# Swapping side chains on a minibinder for a DUF4240 protein

The target is a DUF4240 domain-containing protein from Streptomyces.

Target sequence: MPDYGVVRELIEEGLDDWVPVDRLLGLAEDVAQDRAAGFRDVATDLLRWLLTSGLMAVGDLGGSGFEAWPETGDELLAKAVRVLDGFDWNPQGGAYWLANTPKGDAAASGGEEPRSMSHRSRGGGEQPVRGGK

Starting minibinder: SRRYRHYVPAMAGHLRAEIERAPPGSPLRRALEALLEEVEELDLEDEEEFERLRKEFKRLRKEAIAAR

Structure prediction before any mutation:
């Protein structure tokens, strides 16, 4: 479980603008130093939490603004890490950006500390008949 | 301080990419170049100036996107 203060900082910044992954890396460096932990492991855990909790999306800044990457789930996290590997984890603005999802906006605006909201689901409720499932 | 340490290089890197994309001599290119100079001279302890530059970065980024 990553540091909730760092997660909150990212999604609060995401209320105002898109956030370069470099910002997440800077926060991860601070956490890693404070905990005597591996920088890349801390950064990966933050990315994993943000993505699996549905708080932020990963994408590029293109002609229409933020353009979310099409990958999902484990494939998305794997790509996000592989891109950082390609920059030796020092992208200096050249890698990718993060944007709040609607869930991330709500979490940042509510001021609440999370207990396990991303884990809790409504028990399948996607409807409908068509989706039937 | 540490809040800005990694954002500032990201801002500078993105500005350099946008400058190369902007037409030579254009008002947009000149504005991007001027902002990059301010970012490169930013005192990392000056939170008020950082926020001013970040807002200008956001504005110019949107202008560059609209110009495409």
């Amino acid at each position: 479980m990553p540091d909730y203060g760092v997660v909150r900082e990212l999604i609060e910044e995401g209320l105002d603008d898109w956030v370069p992954v470099d910002r997440l890396l800077g926060l991860a460096e601070d956490v890693a130093q404070d905990r005597a932990a591996g920088f890349r492991d801390v950064a990966t855990d933050l990315l994993r939490w943000l993505l699996t909790s549905g708080l932020m999306a990963v994408g590029d800044l293109g002609g229409s603004g933020f353009e979310a990457w099409p990958e999902t789930g484990d494939e998305l996290l794997a790509k996000a890490v592989r891109v950082l590997d390609g920059f030796d984890w020092n992208p200096q603005g050249g890698a990718y950006w993060l944007a709040n999802t609607p869930k991330g906006d709500a979490a940042a605006s509510g001021g609440e500390e999370p207990r396990s909201m991303s884990h809790r689901s409504r028990g399948g409720g996607e409807q409908p008949v068509r989706g039937g499932k | 301080s540490r809040r800005y340490r990694h954002y500032v290089p990201a801002m500078a890197g993105h500005l350099r990419a946008e400058i190369e994309r902007a037409p030579p001599g254009s008002p947009l290119r000149r504005a991007l170049e001027a902002l990059l100079e301010e970012v490169e001279e930013l005192d990392l302890e000056d939170e008020e100036e950082f926020e001013r530059l970040r807002k200008e970065f956001k504005r110019l980024r949107k202008e560059a996107i609209a110009a495409r």

The structures and the direction of every binding change are computed predictions, with no measurement to confirm them.

## Step 1: R2E

R2E, in the binder's opening loop, is computed to be unfavorable. Arg2 rests against the target's Asp30 and forms a salt bridge with it. The variant cannot be placed reliably, but glutamate would plausibly turn that attraction into repulsion. The starting design remains the baseline.

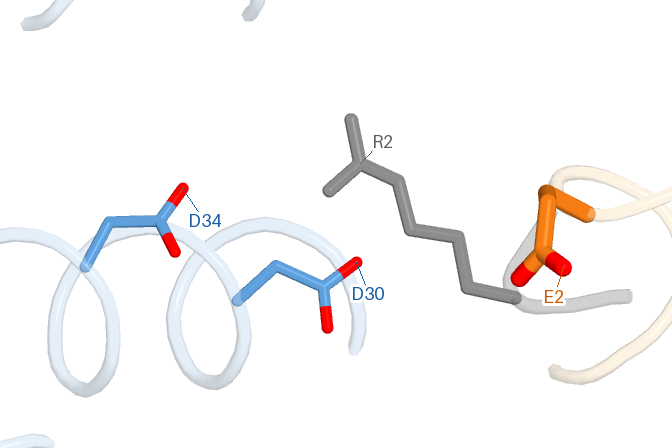
R2E beside target Asp30 and Asp34, with the old side chain in gray, the new one in orange and target residues in blue. Dashes in these pictures mark polar contacts in a single prediction; only those that persist from model to model count as bonds in the text.

## Step 2: A10T

With A10T in helix 1, the binder is far less likely to bind, by the model. Ala10 sits against the target's Pro20 and Asp22, and no dependable arrangement emerges with threonine. Its branched side chain may be too bulky here, and it also suits a helix less well.

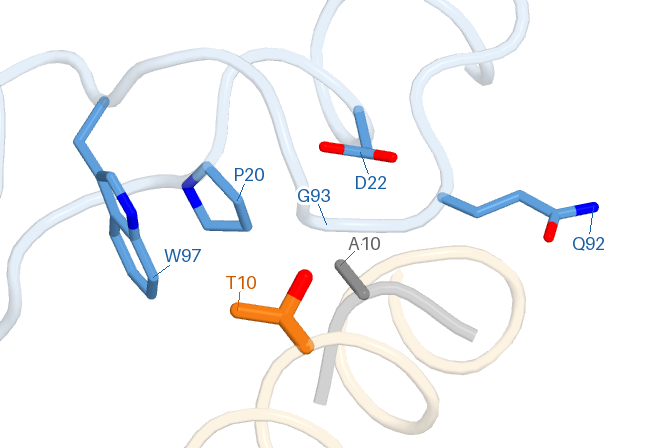
A10T with target Pro20, Asp22 and Trp97.

## Step 3: I65P

I65P, late in helix 3, underperforms in silico. Ile65 lies against the target's Gly63, while the variant's position is uncertain. Losing that nonpolar contact could be the cause, and proline, which lacks a backbone amide hydrogen, may also disturb the helix.

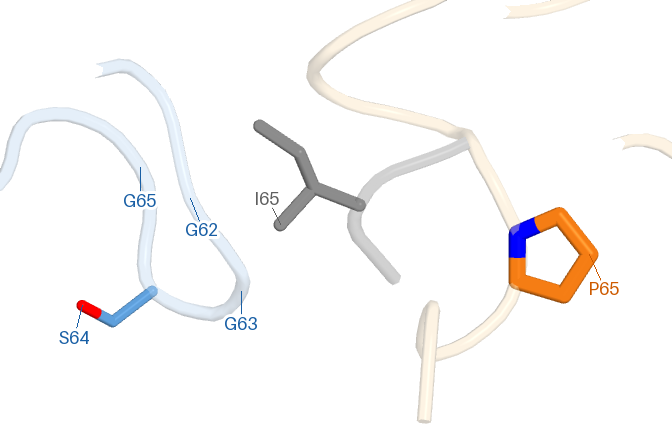
I65P overlaid on the baseline pose, near target Gly62 through Gly65.

## Step 4: P9Y

P9Y in helix 1 leaves predicted binding essentially unchanged. Pro9 only grazes the target's Gln92, and tyrosine makes fuller contact. However, salt bridges from binder Arg5 to target Asp30 and from binder Arg54 to target Asp17 disappear, perhaps cancelling the gain. The baseline keeps proline.

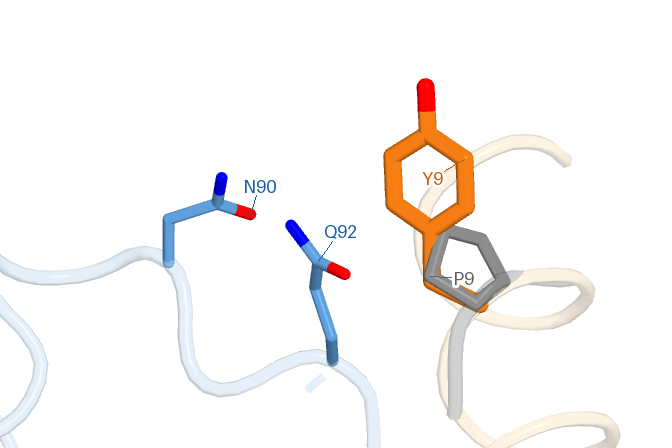
P9Y near target Asn90 and Gln92, with the old binder overlaid on the new pose.

## Step 5: A10W

The A10W swap is computed to be strongly unfavorable. The largest side chain replaces a methyl group next to the target's Pro20 and Asp22, and the model finds no convincing fit. Together with the threonine result, this suggests there is little spare room.

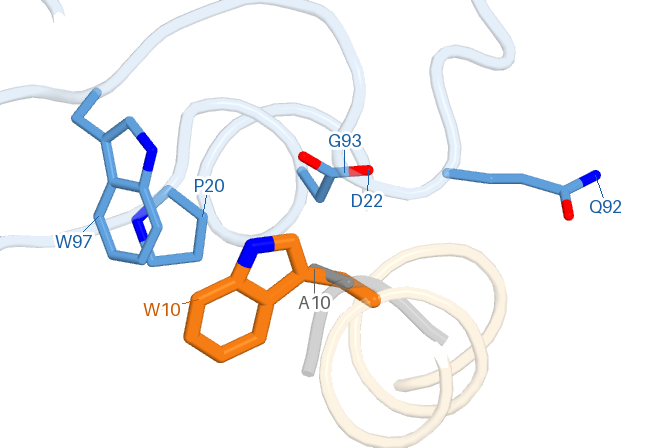
A10W among target Pro20, Asp22, Gln92 and Trp97.

## Step 6: K58E

K58E in helix 3 underperforms badly in silico. Lys58 forms a salt bridge with the target's Asp16, hydrogen bonds to its backbone and touches neighboring Asp17. The variant's contacts are unresolved, but a negative charge facing these aspartates would probably be repelled.

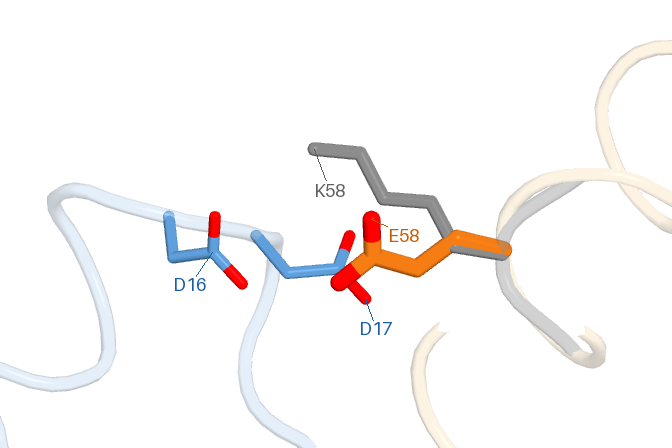
K58E overlaid on the baseline pose, beside target Asp16 and Asp17.

## Step 7: I65T

The model rates I65T less likely to bind. Threonine keeps isoleucine's branching but is smaller and more polar, so it may cover the target's Gly63 less well. With no trustworthy structure for the variant, that explanation is tentative.

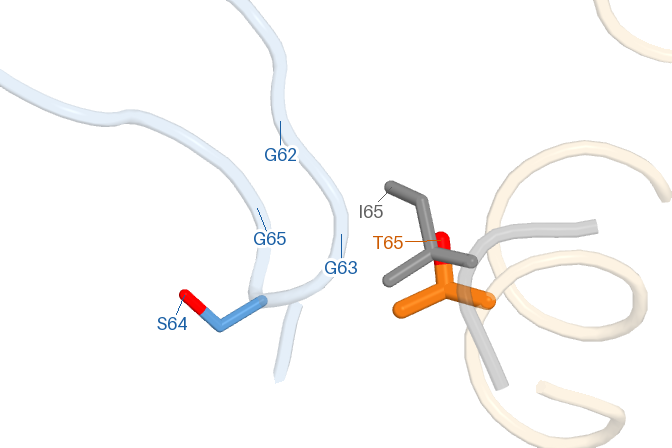
I65T alongside target Gly62, Gly63, Ser64 and Gly65.

## Step 8: K58A

K58A is computed to be unfavorable. Alanine gives up lysine's bonds to the target's Asp16 and scarcely reaches Asp17. Elsewhere, binder Ile65 gains contact with target Gly65, while binder Ala10 loses target Pro20. The penalty is milder than with glutamate, consistent with removing an attraction without adding a repulsion. The baseline is still the starting design.

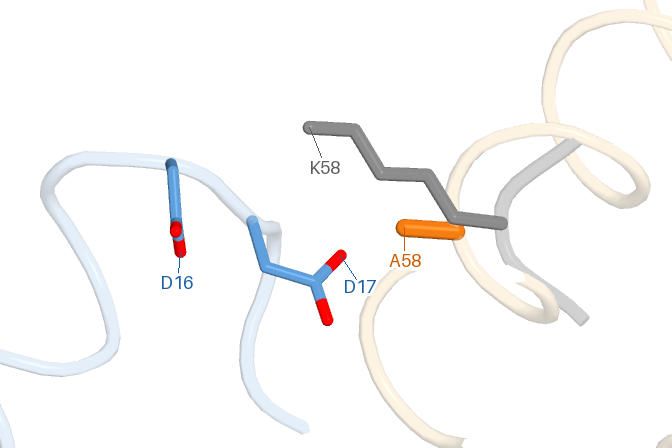
K58A next to target Asp16 and Asp17.

## Step 9: G13F

G13F in helix 1 makes the design far more likely to bind, by the model. Gly13 merely brushes the target's Gln92, whereas phenylalanine lies across Gln92, Gly93 and Gly94. Glycines leave their backbone exposed, which probably offers a good surface for a flat ring. Replacing the binder's own glycine may also steady its helix.

Binder Arg2 and Arg3 gain contacts with target Gln33 and Leu27, respectively, although binder Arg5 and Arg54 each lose a salt bridge. G13F joins the baseline.

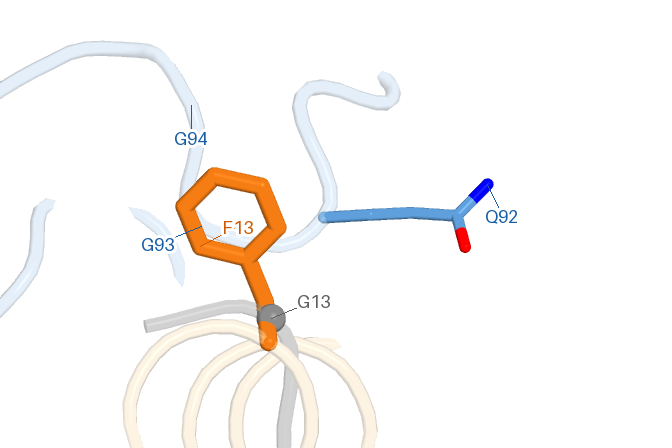
G13F with target Gln92, Gly93 and Gly94.

## Step 10: Y7L

Y7L, in helix 1, underperforms the new baseline in silico. Tyr7 touches the target's Pro20 and Arg23, but leucine reaches only Arg23. New hydrogen bonds from the binder's opening loop to target Asp30 apparently do not make up for the shorter side chain and contacts lost elsewhere.

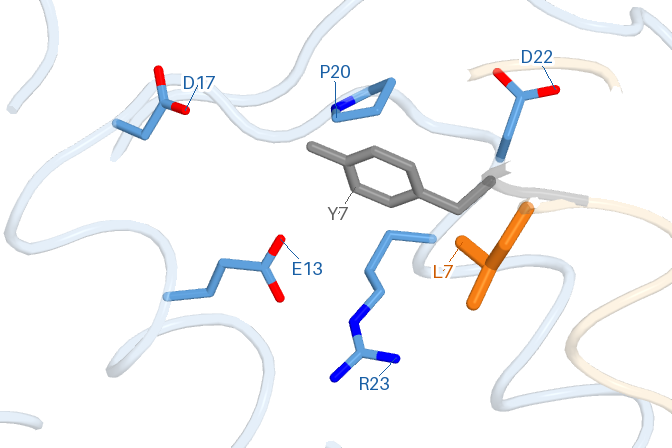
Y7L near target Glu13, Pro20 and Arg23.

## Step 11: Y7K

A lysine at the same position, Y7K, is computed to be highly unfavorable. The model cannot settle on how this variant sits. A flexible, charged chain is probably a poor substitute for a ring against the target's Pro20, especially with the target's positive Arg23 alongside.

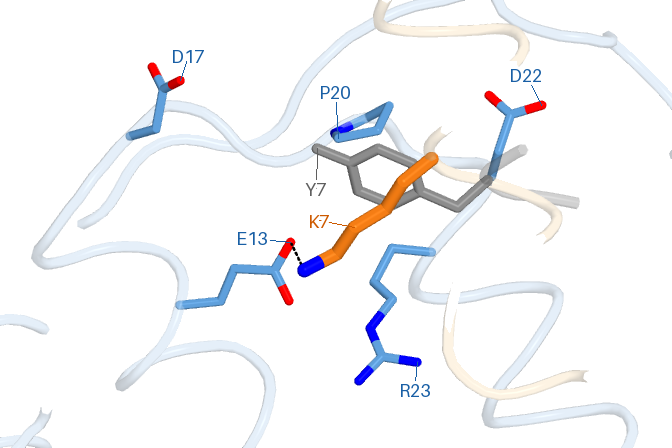
Y7K among target Glu13, Asp17, Pro20 and Arg23.

## Step 12: F13K

F13K falls far below the baseline in silico. Lysine still touches the target's Gly93 and Gly94 but loses Gln92. The binder also shifts, gaining contacts through Tyr7 and Ala10 while its opening loop lets go of target Gln33 and Glu9. Reaching the glycines seems insufficient without the ring's broad, nonpolar face.

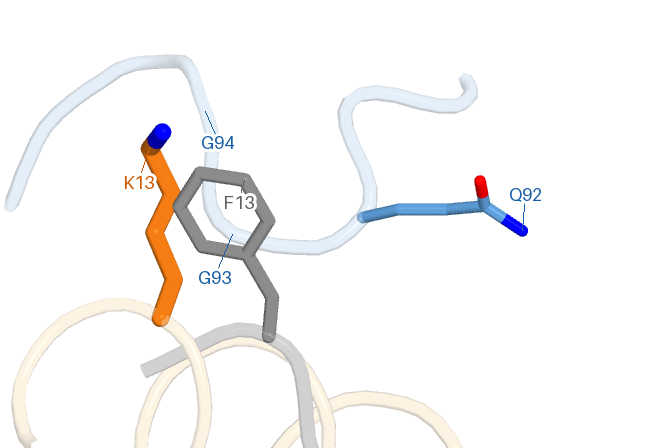
F13K beside target Gln92, Gly93 and Gly94.

## Step 13: H14I

By the model, H14I in helix 1 makes binding much less likely. His14 hydrogen bonds to the backbone of the target's Gly93 and nestles against that residue and Trp97. The variant has no reliable placement, but isoleucine offers neither a hydrogen-bonding side chain nor a flat ring, and either loss could matter.

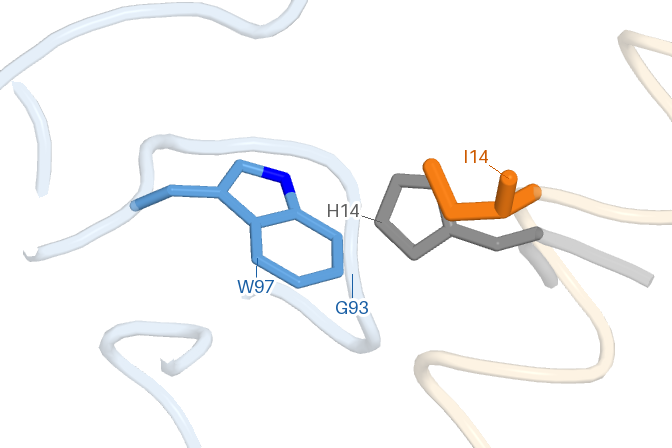
H14I with target Gly93 and Trp97.

## Step 14: K58R

K58R is computed to be roughly neutral. Arginine keeps the salt bridge to the target's Asp16 and the contact with Asp17, though not the backbone hydrogen bond. Beside the alanine and glutamate results, this points to positive charge as the main requirement. Lysine stays in the baseline.

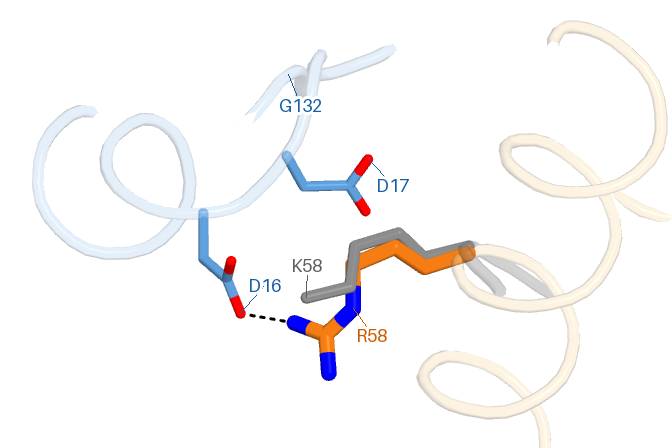
K58R near target Asp16, Asp17 and Gly132.

## Step 15: R3L

R3L, in the opening loop, underperforms by a wide margin in silico. Arg3 sits near the target's like-charged Arg23, but also forms salt bridges with target Glu9 and Asp30. Leucine touches target Arg23 and Leu27 and forms neither bridge. Those attractions appear to be worth more than any relief from repulsion.

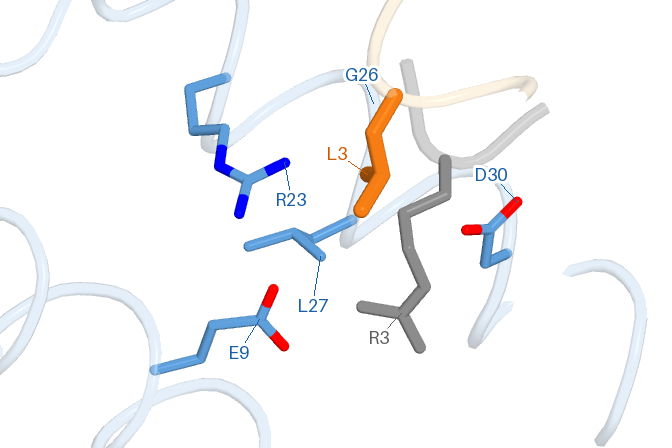
R3L among target Glu9, Arg23, Leu27 and Asp30.

## Step 16: Y7F

Removing a hydroxyl with Y7F leaves the design less likely to bind, by the model. The ring still meets the target's Pro20 and Arg23, so local contacts do not explain the result. Farther away, binder Arg54 loses its salt bridge to target Asp17, and binder Lys58 and Lys62 lose hydrogen bonds to the target's backbone. Tyr7 stays.

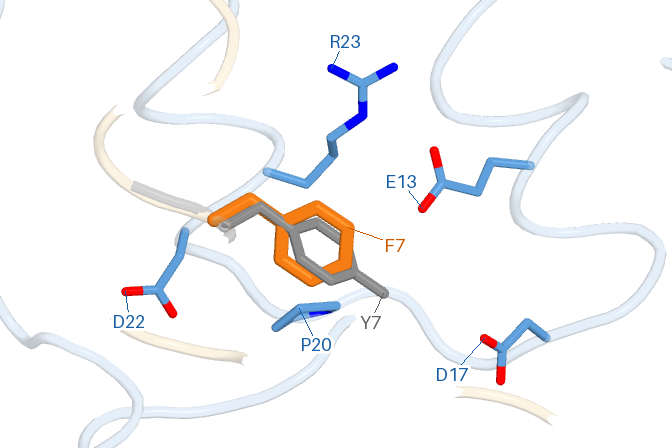
Y7F alongside target Glu13, Asp17, Pro20 and Arg23.

## Step 17: R61L

R61L in helix 3 greatly outperforms the baseline in silico. Arg61 forms a salt bridge with the target's Asp17 and leans on Trp97. Leucine gives up the bridge but contacts both Trp18 and Trp97 on the target, suggesting that this aromatic patch prefers a compact, nonpolar partner.

Nearby, binder Lys58 moves its salt bridge from target Asp16 to Glu13, and binder Tyr7 gains a hydrogen bond to that same glutamate. R61L is carried forward with G13F.

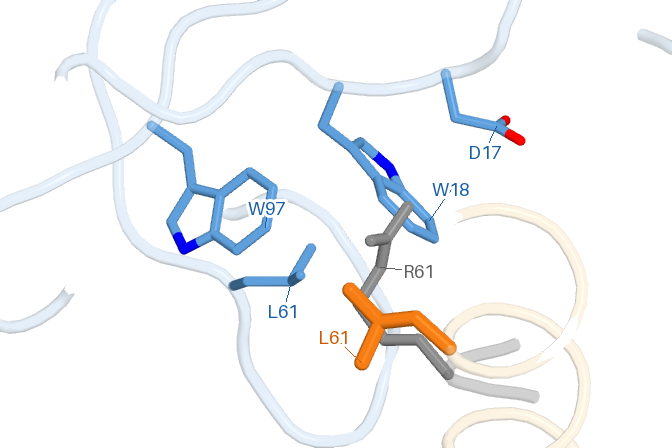
The binder's R61L swap with target Asp17, Trp18, Leu61 and Trp97.

## Step 18: R68H

R68H, at the binder's C-terminus, makes no appreciable difference in the model. Arg68 only skims the target's Gly62 and Gly63, and histidine has no consistent contact. The position seems peripheral, and the swap is not kept.

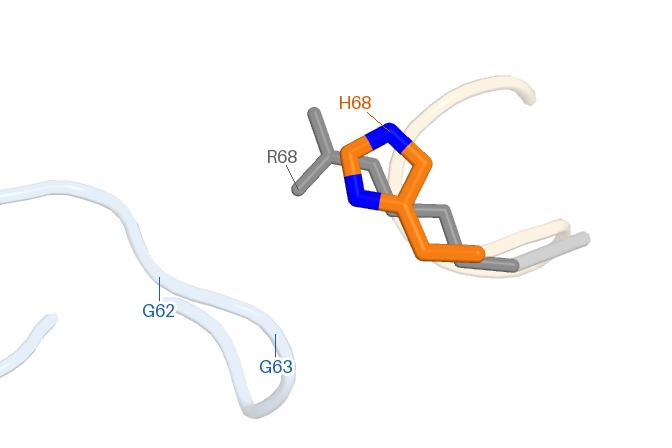
R68H near target Gly62 and Gly63.

## Step 19: R54H

R54H in helix 3 is computed to be very unfavorable. Arg54 forms a salt bridge with the target's Glu13, while the shorter, mostly neutral histidine makes a hydrogen bond instead. Binder Phe57 also loses contact with target Trp97, and binder Lys58 its hydrogen bond to target Asp16. The charge pair may help hold this helix in place, and the baseline keeps arginine.

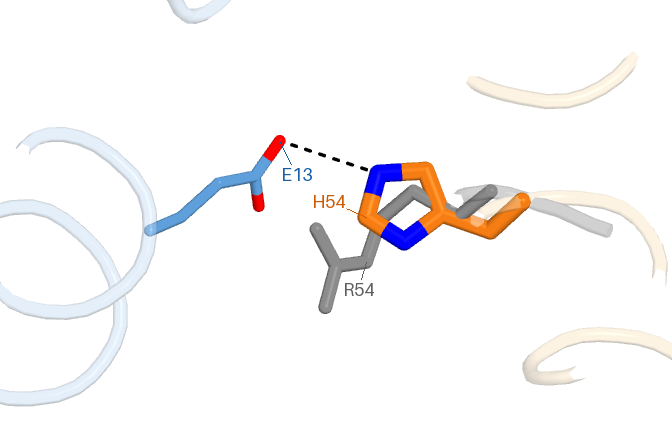
R54H beside target Glu13.

## The design with G13F and R61L

The best design carries G13F and R61L and is far more likely to bind than the start, by the model.

Final sequence: SRRYRHYVPAMAFHLRAEIERAPPGSPLRRALEALLEEVEELDLEDEEEFERLRKEFKRLLKEAIAAR

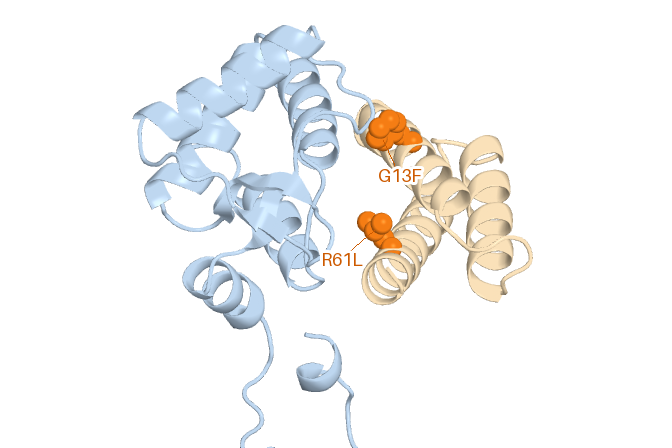
The final complex, with the target in pale blue, the binder in pale orange and the G13F and R61L side chains as orange spheres.

## What this target wants from a binder

The predictions favor nonpolar side chains at two binder positions: an aromatic ring at 13, over the target's Gly93 and Gly94, and leucine at 61, against its Trp18 and Trp97. Along binder helix 1, they also favor a small Ala10, a hydrogen-bonding His14 and Tyr7 complete with its hydroxyl. Near the end of helix 3, Ile65 is preferred to threonine or proline.

Around these contacts, the model favors positive charge at binder positions 2, 3, 54 and 58, facing the target's acidic residues, with lysine or arginine serving at 58. Positions 9 and 68 tolerate the swaps tried. The changes it disfavors are removing or reversing those positive charges, crowding position 10, and trading the rings at 7, 13 or 14 for non-aromatic side chains.